# Shaping an antibody interface against a DUF982 protein

The target is a DUF982 domain-containing protein from Rhizobiaceae, and the sequence used here may be a single domain of it.

Target sequence: MLAEVYFSVPMIVSFPNGLTRTFESLHDTLDFLENEWPLRHGERYQRACRKCRAALCKQTPVAVAREAFIAACLEAGLPVEAMPPAWHRSGTSSPPRMSA

The site combines helices, strands and loops, mixing hydrophobic side chains with charged ones. The binder is an antibody Fv, made of heavy chain (HC) and light chain (LC) variable domains.

Starting design: VH: QITLKESGPTLVKPTQTLTLTCTVSGFSLTSSSVNWIRQPPGKALEWLGVILSEGYTWYNAAFMSRLTITKDNSKNQVVLTMNNMDPVDTATYYCARDNGKSNFVVFAYWGQGTLVTVSS VL: DIQMTQSPSSLSASVGDRVTITCKASQDIDKYLAWYQQKPGKAPKLLIYDATSRLTGVPDRFSGSGYGTDFTFTISSLQPEDIATYFCQQDNKLPVTFGQGTKLEIK

Predicted complex (target, then binder):
């Protein structure tokens, strides 16, 4: 419905089963919060949902929603890494290497 | 109409890997979660972990070093793999589904359970 | 992890009696508590979630109350088919954890 809203710096979240997920947009992030989060009542979780929805409606900055999602991940014990700026990897379209 | 059924070996030797399969019916794994829970004889239930609709997993930290949950949406199967089994892991193992889309770790639908005995 | 402590561990009551079981959490779990019934050889059956919400099809004689750390499960008039073990479960924080259970018997 609304246009996809992208983060300037994507977030990489790591899960215990060895999966990682890169969160590039507000829509992707909110979909994950709503469908892939087992507990839907933590303070940081609820704030992340509110801020992502508000940012999609242009009522709060995207950076505020991004910070709220990071806080929800930390509350849940999930490691989060910021993807480095793509300009350091110019000349290829290869994704950045994840480091532990 | 919603059903879950656990299948796999009932006897495992210490150090071996347990593999259990949960076969589901009456709902789609693409829109629902499946949990694994166990109950040692005479003891409280223990939650092992959950696999959600897109395949992301959340584990009980106590088991996560040796626990893997995977699924095949087209086969309606969720698979529990637990490495390095020990006699203390003897329990009835259940797969279970939540009661809706809020808090995926409250279990309205259960399989019948399968007793797994770990002994030499 | 959040510990869930039930009392009593066992209980004998007569048909028609009011039965009360308590569950205490080691820390505040808000309303995020469920009650299960388990009969011998069977899987648990969810009766109540969010402390007070009865699952569809669960008889009105089963009720729950409480908030924070202290929760109560009540059977208003015990029926013969209610012989079972009853467990509480918190779903406030992972890992979700269960009480040890209360075995209910008919006198």
């Amino acid at each position: 419905m609304l246009a996809e809203v992208y983060f300037s710096v994507p977030m990489i979240v790591s899960f215990p089963n060895g999966l990682t997920r890169t969160f590039e947009s507000l829509h992707d992030t909110l979909d994950f919060l709503e469908n892939e989060w087992p507990l839907r009542h933590g303070e940081r979780y609820q704030r992340a949902c509110r801020k992502c929805r508000a940012a999609l409606c242009k009522q709060t900055p995207v950076a505020v929603a991004r910070e709220a999602f990071i806080a929800a991940c930390l509350e849940a014990g999930l490691p989060v890494e910021a993807m480095p700026p793509a300009w350091h990897r110019s000349g290829t379209s290869s994704p950045p290497r994840m480091s532990a | 109409q919603i059903t879950l059924k656990e299948s796999g070996p009932t006897l495992v030797k210490p150090t071996q890997t347990l593999t259990l399969t949960c076969t589901v019916s009456g709902f789609s794994l693409t829109s629902s979660s499946v949990n694994w829970i166990r109950q040692p004889p005479g003891k409280a239930l223990e939650w092992l972990g959950v696999i959600l609709s897109e395949g992301y997993t959340w584990y009980n930290a106590a088991f996560m070093s040796r626990l893997t949950i995977t699924k095949d949406n087209s086969k309606n199967q969720v698979v529990l793999t637990m490495n390095n089994m020990d006699p203390v892991d003897t329990a009835t193992y259940y797969c279970a589904r939540d009661n809706g889309k809020s808090n995926f770790v409250v279990f309205a639908y259960w399989g019948q359970g399968t007793l797994v005995t770990v002994s030499s | 992890d959040i510990q869930m402590t039930q009392s009593p561990s066992s209980l004998s009551a007569s048909v028609g009696d009011r039965v009360t079981i308590t569950c205490k959490a080691s820390q505040d779990i808000d309303k995020y508590l469920a009650w299960y019934q388990q009969k011998p050889g069977k899987a648990p059956k969810l009766l109540i979630y969010d402390a007070t919400s009865r699952l569809t099809g669960v008889p009105d004689r089963f009720s729950g109350s409480g908030y924070g750390t202290d929760f109560t499960f009540t059977i208003s008039s015990l029926q013969p088919e209610d012989i079972a073990t009853y467990f509480c479960q918190q779903d406030n924080k992972l890992p979700v954890t269960f009480g040890q259970g209360t075995k209910l018997e008919i006198k």

All structures and binding outcomes here are computed rather than measured. Numbering runs sequentially along each chain, and binder residues carry an HC or LC label. Each candidate is built on, and compared with, the best design so far, called the reference.

## CDR-H2 and the CDR3 loops

Once HC Y56F and LC N92K are introduced, predicted binding stays about the same. HC Y56 lies against target R21, F32 and E36; phenylalanine keeps the latter two and trades R21 for F15. LC position 92 only grazes target L39 and H41 with either side chain. Keeping an aromatic ring plausibly preserves the fit, but neither substitution is retained.

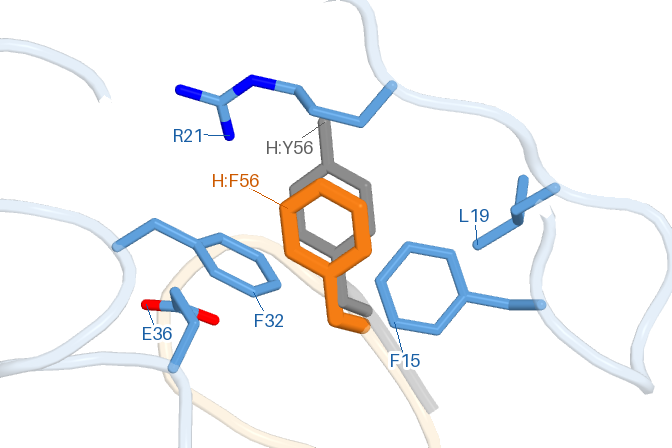
HC Y56F near target F15, R21, F32 and E36, with the old side chain gray, the new one orange and target residues blue. Throughout, dashed lines are the polar contacts of just the one model drawn; the description keeps to bonds found in a majority of the models.

Were the binder to take on HC V105L, the expected result would be weaker binding. The valine lightly brushes target P38 and L39, and the leucine variant cannot be placed reliably. There may be little room here for a longer side chain.

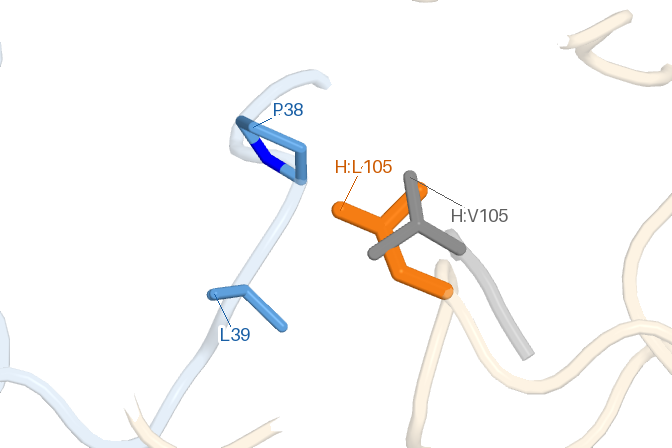
HC V105L beside target P38 and L39.

HC L52A with HC Y56F leaves the binder about as potent as the reference in the prediction. Alanine still meets target E36, as leucine does, while the phenylalanine again exchanges target R21 for F15. Leucine's bulk seems dispensable, though the reference is unchanged.

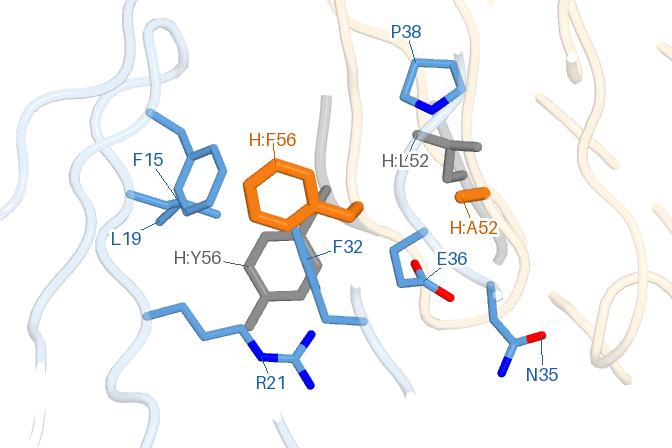
HC L52A and HC Y56F near target F15, R21, F32 and E36.

With HC E54Y in place, the modelled interaction persists essentially unaltered. The glutamate sits near the like charges of target D31 and E36. Tyrosine removes that charge, hydrogen-bonds to D31, and keeps the backbone hydrogen bond and packing with E36. The contacts do not explain why this brings no gain, and the glutamate stays.

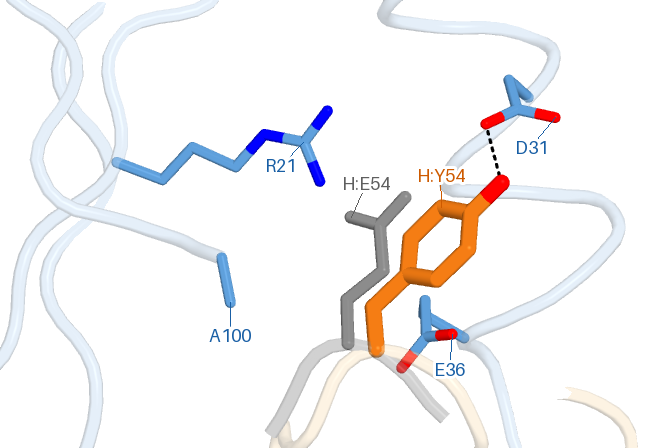
HC E54Y near target R21, D31 and E36.

## Aromatic contacts across both chains

Adopting LC Y32Q would bring a large predicted loss of binding. The CDR-L1 tyrosine rests against target H41, whereas the glutamine variant has no dependable bound model. A flexible polar amide may suit this spot poorly, but the cause is uncertain.

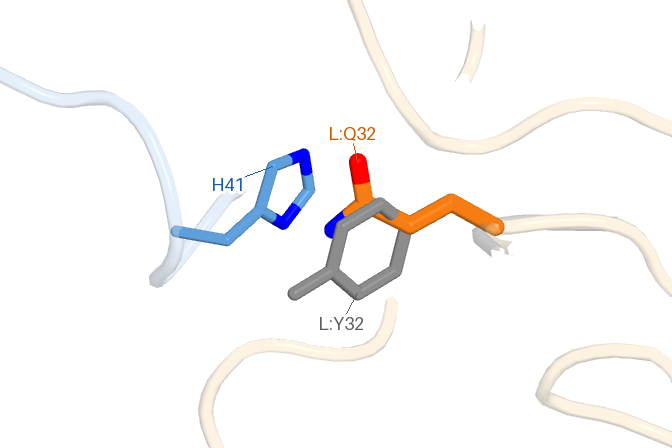
LC Y32Q beside target H41, overlaid on the reference pose.

HC F104R is expected to make the binder less potent. This CDR-H3 phenylalanine contacts target N35, W37 and P38, and its backbone hydrogen-bonds to that of P38. The arginine variant's placement is unresolved; a charged group is probably a poor partner for the tryptophan and proline rings.

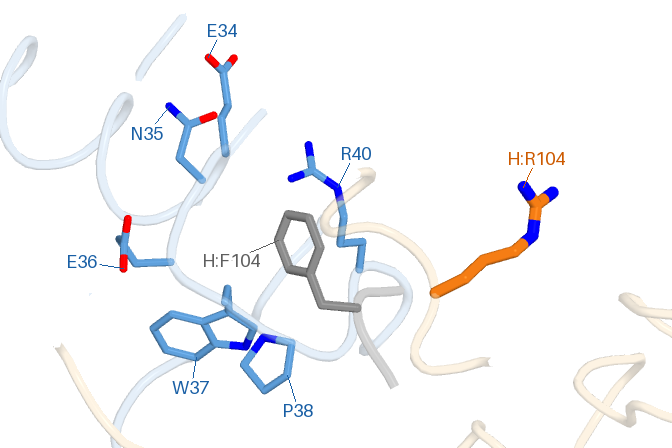
HC F104R near target N35, W37 and P38, overlaid on the reference pose.

Once HC Y56R is introduced, the predicted interaction weakens sharply, and no trustworthy arrangement emerges. The substitution removes the ring lying against target R21, F32 and E36. Lost aromatic packing and a positive charge near R21 could both contribute.

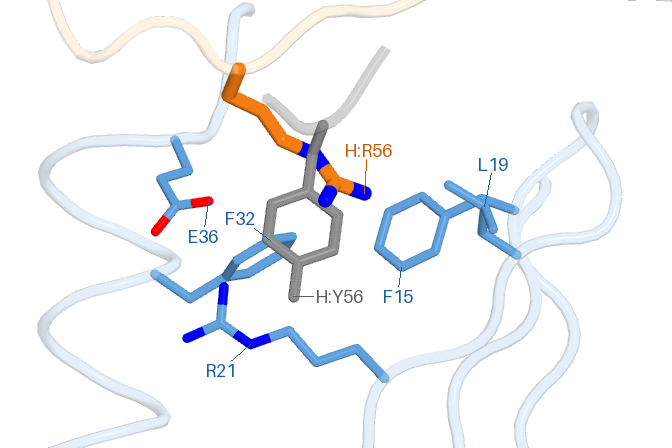
HC Y56R among target F15, R21, F32 and E36.

## CDR-H2 beside target E36

Were the binder to take on HC L52F, computed binding would fall steeply. Leucine sits against target E36, and the phenylalanine variant finds no convincing fit. A rigid ring may be too large for the space beside this helical residue.

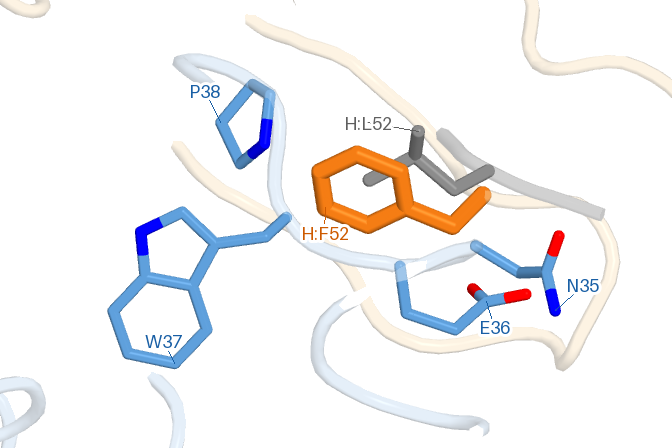
HC L52F near target N35, E36, W37 and P38, overlaid on the reference pose.

HC L52A alone is predicted to make the binder more potent. Alanine only skims target E36, but its neighbors adjust: the HC G55 backbone hydrogen-bonds to target N17, HC T57 bonds to the N17 backbone, and HC W58 reaches target F32. In exchange, target E36 loses its packing with HC Y56 and its backbone hydrogen bond with HC W58.

A smaller side chain seems to let CDR-H2 settle more favorably. Since the same substitution gives no gain alongside HC Y56F, the tyrosine hydroxyl may matter in this setting. HC L52A is carried forward in the new reference.

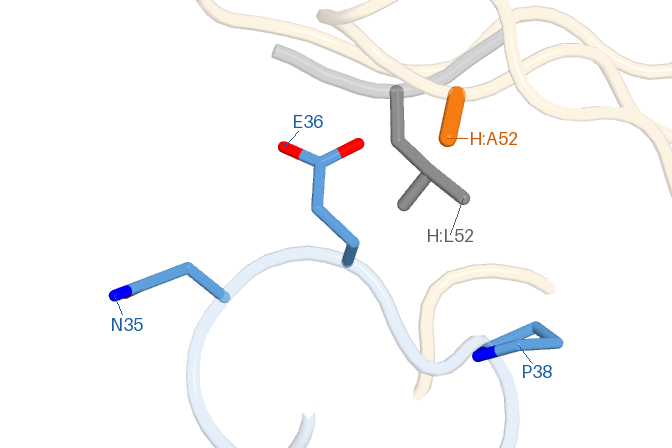
HC L52A beside target N35, E36 and P38.

## The hydrophobic surface around target F32 and P38

Once HC W58M is introduced, modelled binding weakens greatly. Tryptophan spans target F15, F32, E36, W37, P38 and L78. The methionine variant cannot be positioned with confidence, and its slim chain presumably cannot cover the same surface as the broad indole.

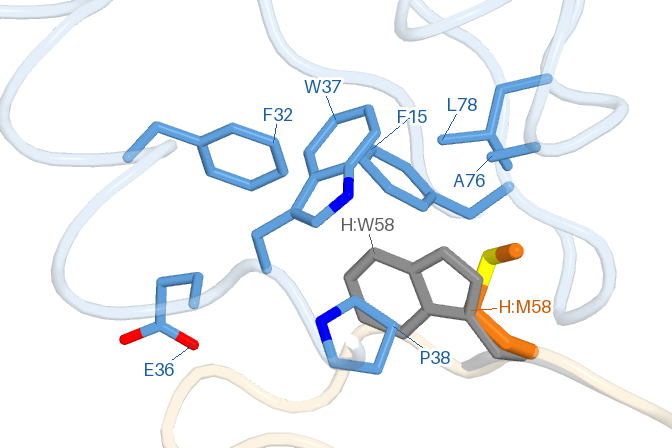
HC W58M among target F15, F32, W37, P38 and L78.

Taking on HC V105F would cause a large loss of predicted binding. In this reference, valine nestles against target L39; with phenylalanine, the bound arrangement is uncertain. Together with the leucine result, this suggests a tight size limit.

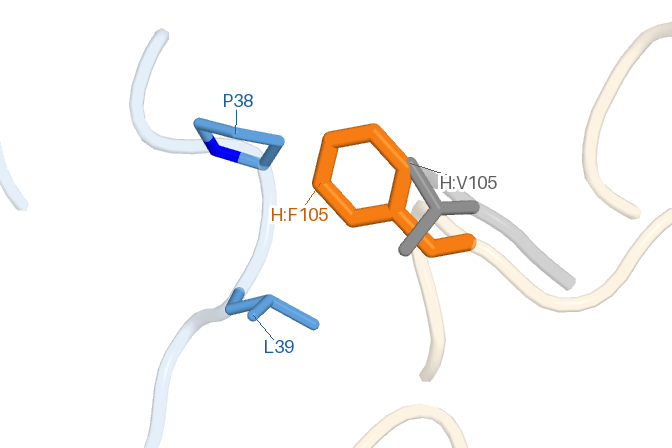
HC V105F beside target P38 and L39, overlaid on the reference pose.

HC Y56L with LC N92R is expected to render the binder far less potent. The tyrosine now covers target F15, L19, R21 and F32, while the LC N92 backbone hydrogen-bonds to target H41. Losing the flat ring is a plausible cause, but the variant has no reliable structure and neither substitution is tested alone.

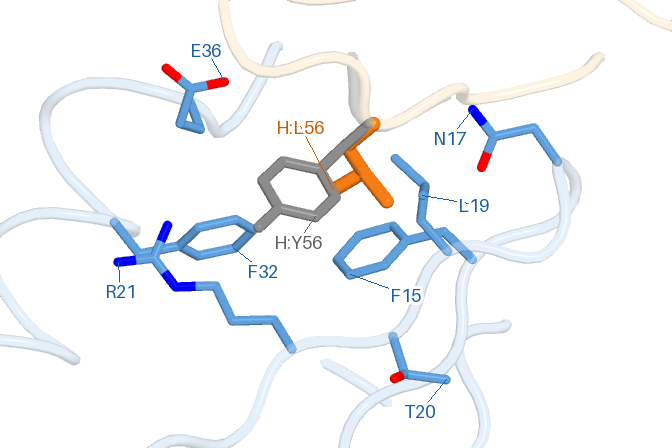
HC Y56L near target F15, L19, R21 and F32, overlaid on the reference pose.

## The target loop from L39 to H41

Once HC V106L and LC Y32G are introduced, the predicted interaction strengthens greatly. Neither residue at HC position 106 makes a steady target contact here, and glycine gives up most of the tyrosine's contact with target H41.

The surroundings reorganize. LC D50 gains a hydrogen bond to target H41, and HC V105 meets target P38. HC N103 loses its hydrogen bonds to target H41 and the R40 backbone, and takes over packing against R40 from HC F104. Removing the ring may let the target loop reseat, or leucine may reshape CDR-H3; their shares cannot be separated. Both join the reference.

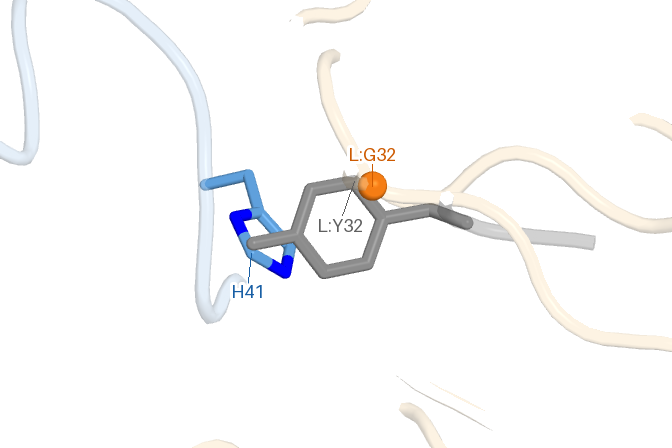
LC Y32G beside target H41.

Were the binder to take on HC N103D and HC F104R, computed binding would drop heavily. The asparagine lies against target L39 and R40, and the phenylalanine runs along target N35 to P38. No dependable complex emerges for the pair. The arginine is suspect, being unfavorable alone, while the aspartate's effect remains unknown.

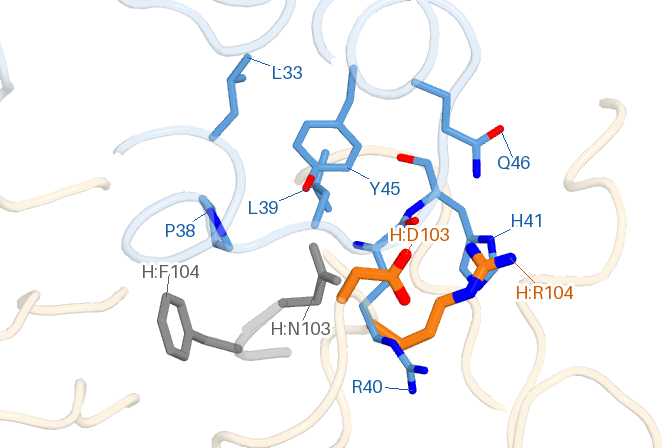
HC N103D and HC F104R near target P38, L39, R40 and H41, overlaid on the reference pose.

HC N99Y leaves predicted potency about equal to that of the reference. Neither side chain engages the target consistently, so the added ring apparently has little to offer. It is not carried forward.

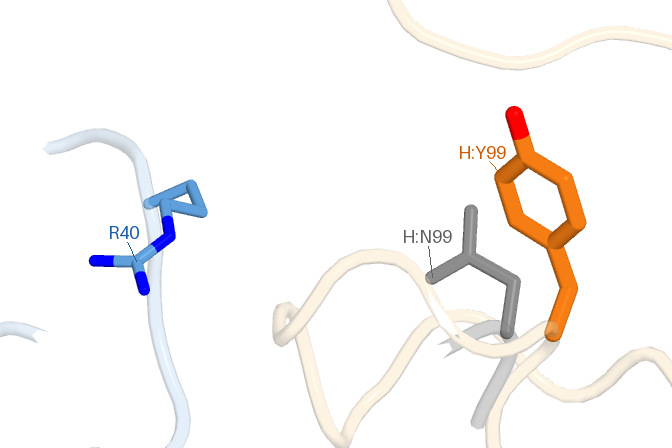
HC N99Y with target R40.

## Heavy chain contacts around target N35 and E36

With HC A52H introduced, the modelled interaction becomes much weaker. Histidine contacts target E36 more fully than alanine does, yet HC S53 and the HC E54 backbone lose their hydrogen bonds to E36. The reference's salt bridge between HC E54 and target R21 also disappears. Bulk here seems to displace useful neighboring contacts.

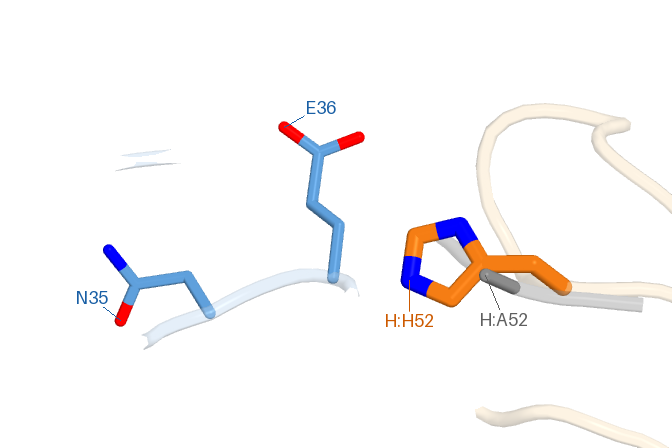
HC A52H beside target N35 and E36.

Adopting HC K101R and HC F104L would bring a large predicted loss of binding. HC position 101 has no lasting target contact either way. Leucine keeps target W37 and P38 but loses the ring's reach to N35 and E36. New hydrogen bonds, from its backbone to that of target P38 and from HC W58 to the target E36 backbone, do not compensate. Reduced coverage may be responsible, although the leucine is not tested alone.

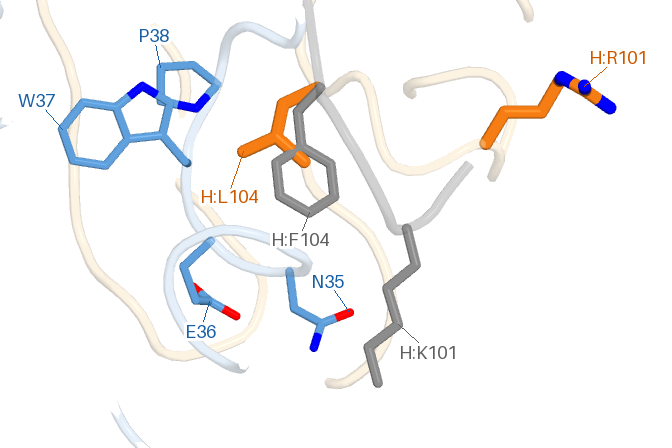
HC F104L and HC K101R with target N35, E36, W37 and P38.

## CDR-L2 beside target H41

LC D50T is predicted to make the binder more potent. Aspartate hydrogen-bonds to target H41, which threonine scarcely reaches. Packing appears between HC V50 and target P38, HC A52 and target E36, and HC F104 and target R40. Meanwhile HC N103 leaves target R40, and HC F104 leaves target N35 and E36. A small neutral residue may allow an overall fit worth more than the lost bond. The substitution is kept.

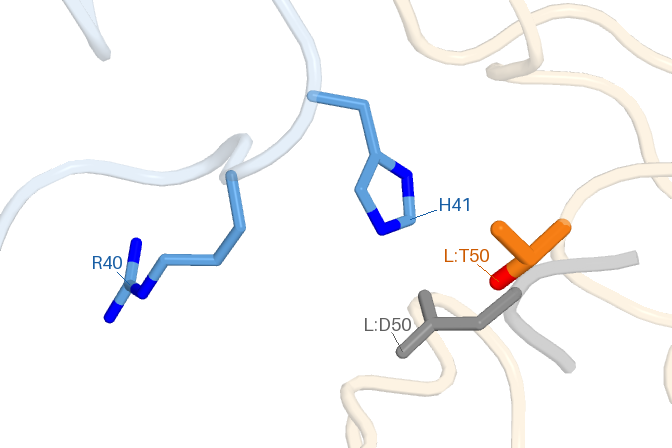
LC D50T near target R40 and H41.

## The whole interface

The best design combines HC L52A, HC V106L, LC Y32G and LC D50T. Its interface is confidently modelled, and its predicted binding is far better than that of the starting design.

Final design: VH: QITLKESGPTLVKPTQTLTLTCTVSGFSLTSSSVNWIRQPPGKALEWLGVIASEGYTWYNAAFMSRLTITKDNSKNQVVLTMNNMDPVDTATYYCARDNGKSNFVLFAYWGQGTLVTVSS VL: DIQMTQSPSSLSASVGDRVTITCKASQDIDKGLAWYQQKPGKAPKLLIYTATSRLTGVPDRFSGSGYGTDFTFTISSLQPEDIATYFCQQDNKLPVTFGQGTKLEIK

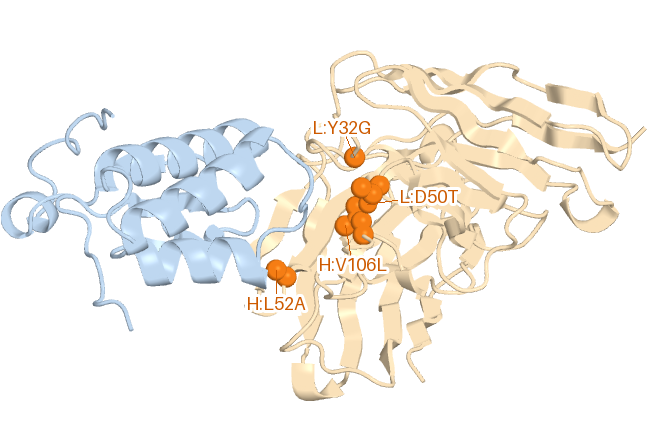
The final complex, with the target pale blue, the binder pale orange and side chains that differ from the start as orange spheres.

The predictions favor broad aromatic side chains in CDR-H2: HC Y56 over target F15, L19, R21 and F32, and HC W58 over target F15, F32, W37, P38 and L78. Polar contacts frame them, linking HC S53 and HC E54 to target E36, HC E54 to target R21, and HC G55 and HC T57 to target N17.

Along the target loop, the favored design places HC F104 against target R40, and HC L106 and LC L94 against target L39, while LC D91 and LC N92 hydrogen-bond to target H41. Nearby, it prefers threonine to aspartate at LC position 50, and glycine at LC position 32 when paired with HC L106.

Compact residues fare best at HC positions 52 and 105, with alanine and valine respectively. The predictions argue against bulk at either site, arginine at HC position 56 or 104, methionine at HC position 58, and glutamine at LC position 32.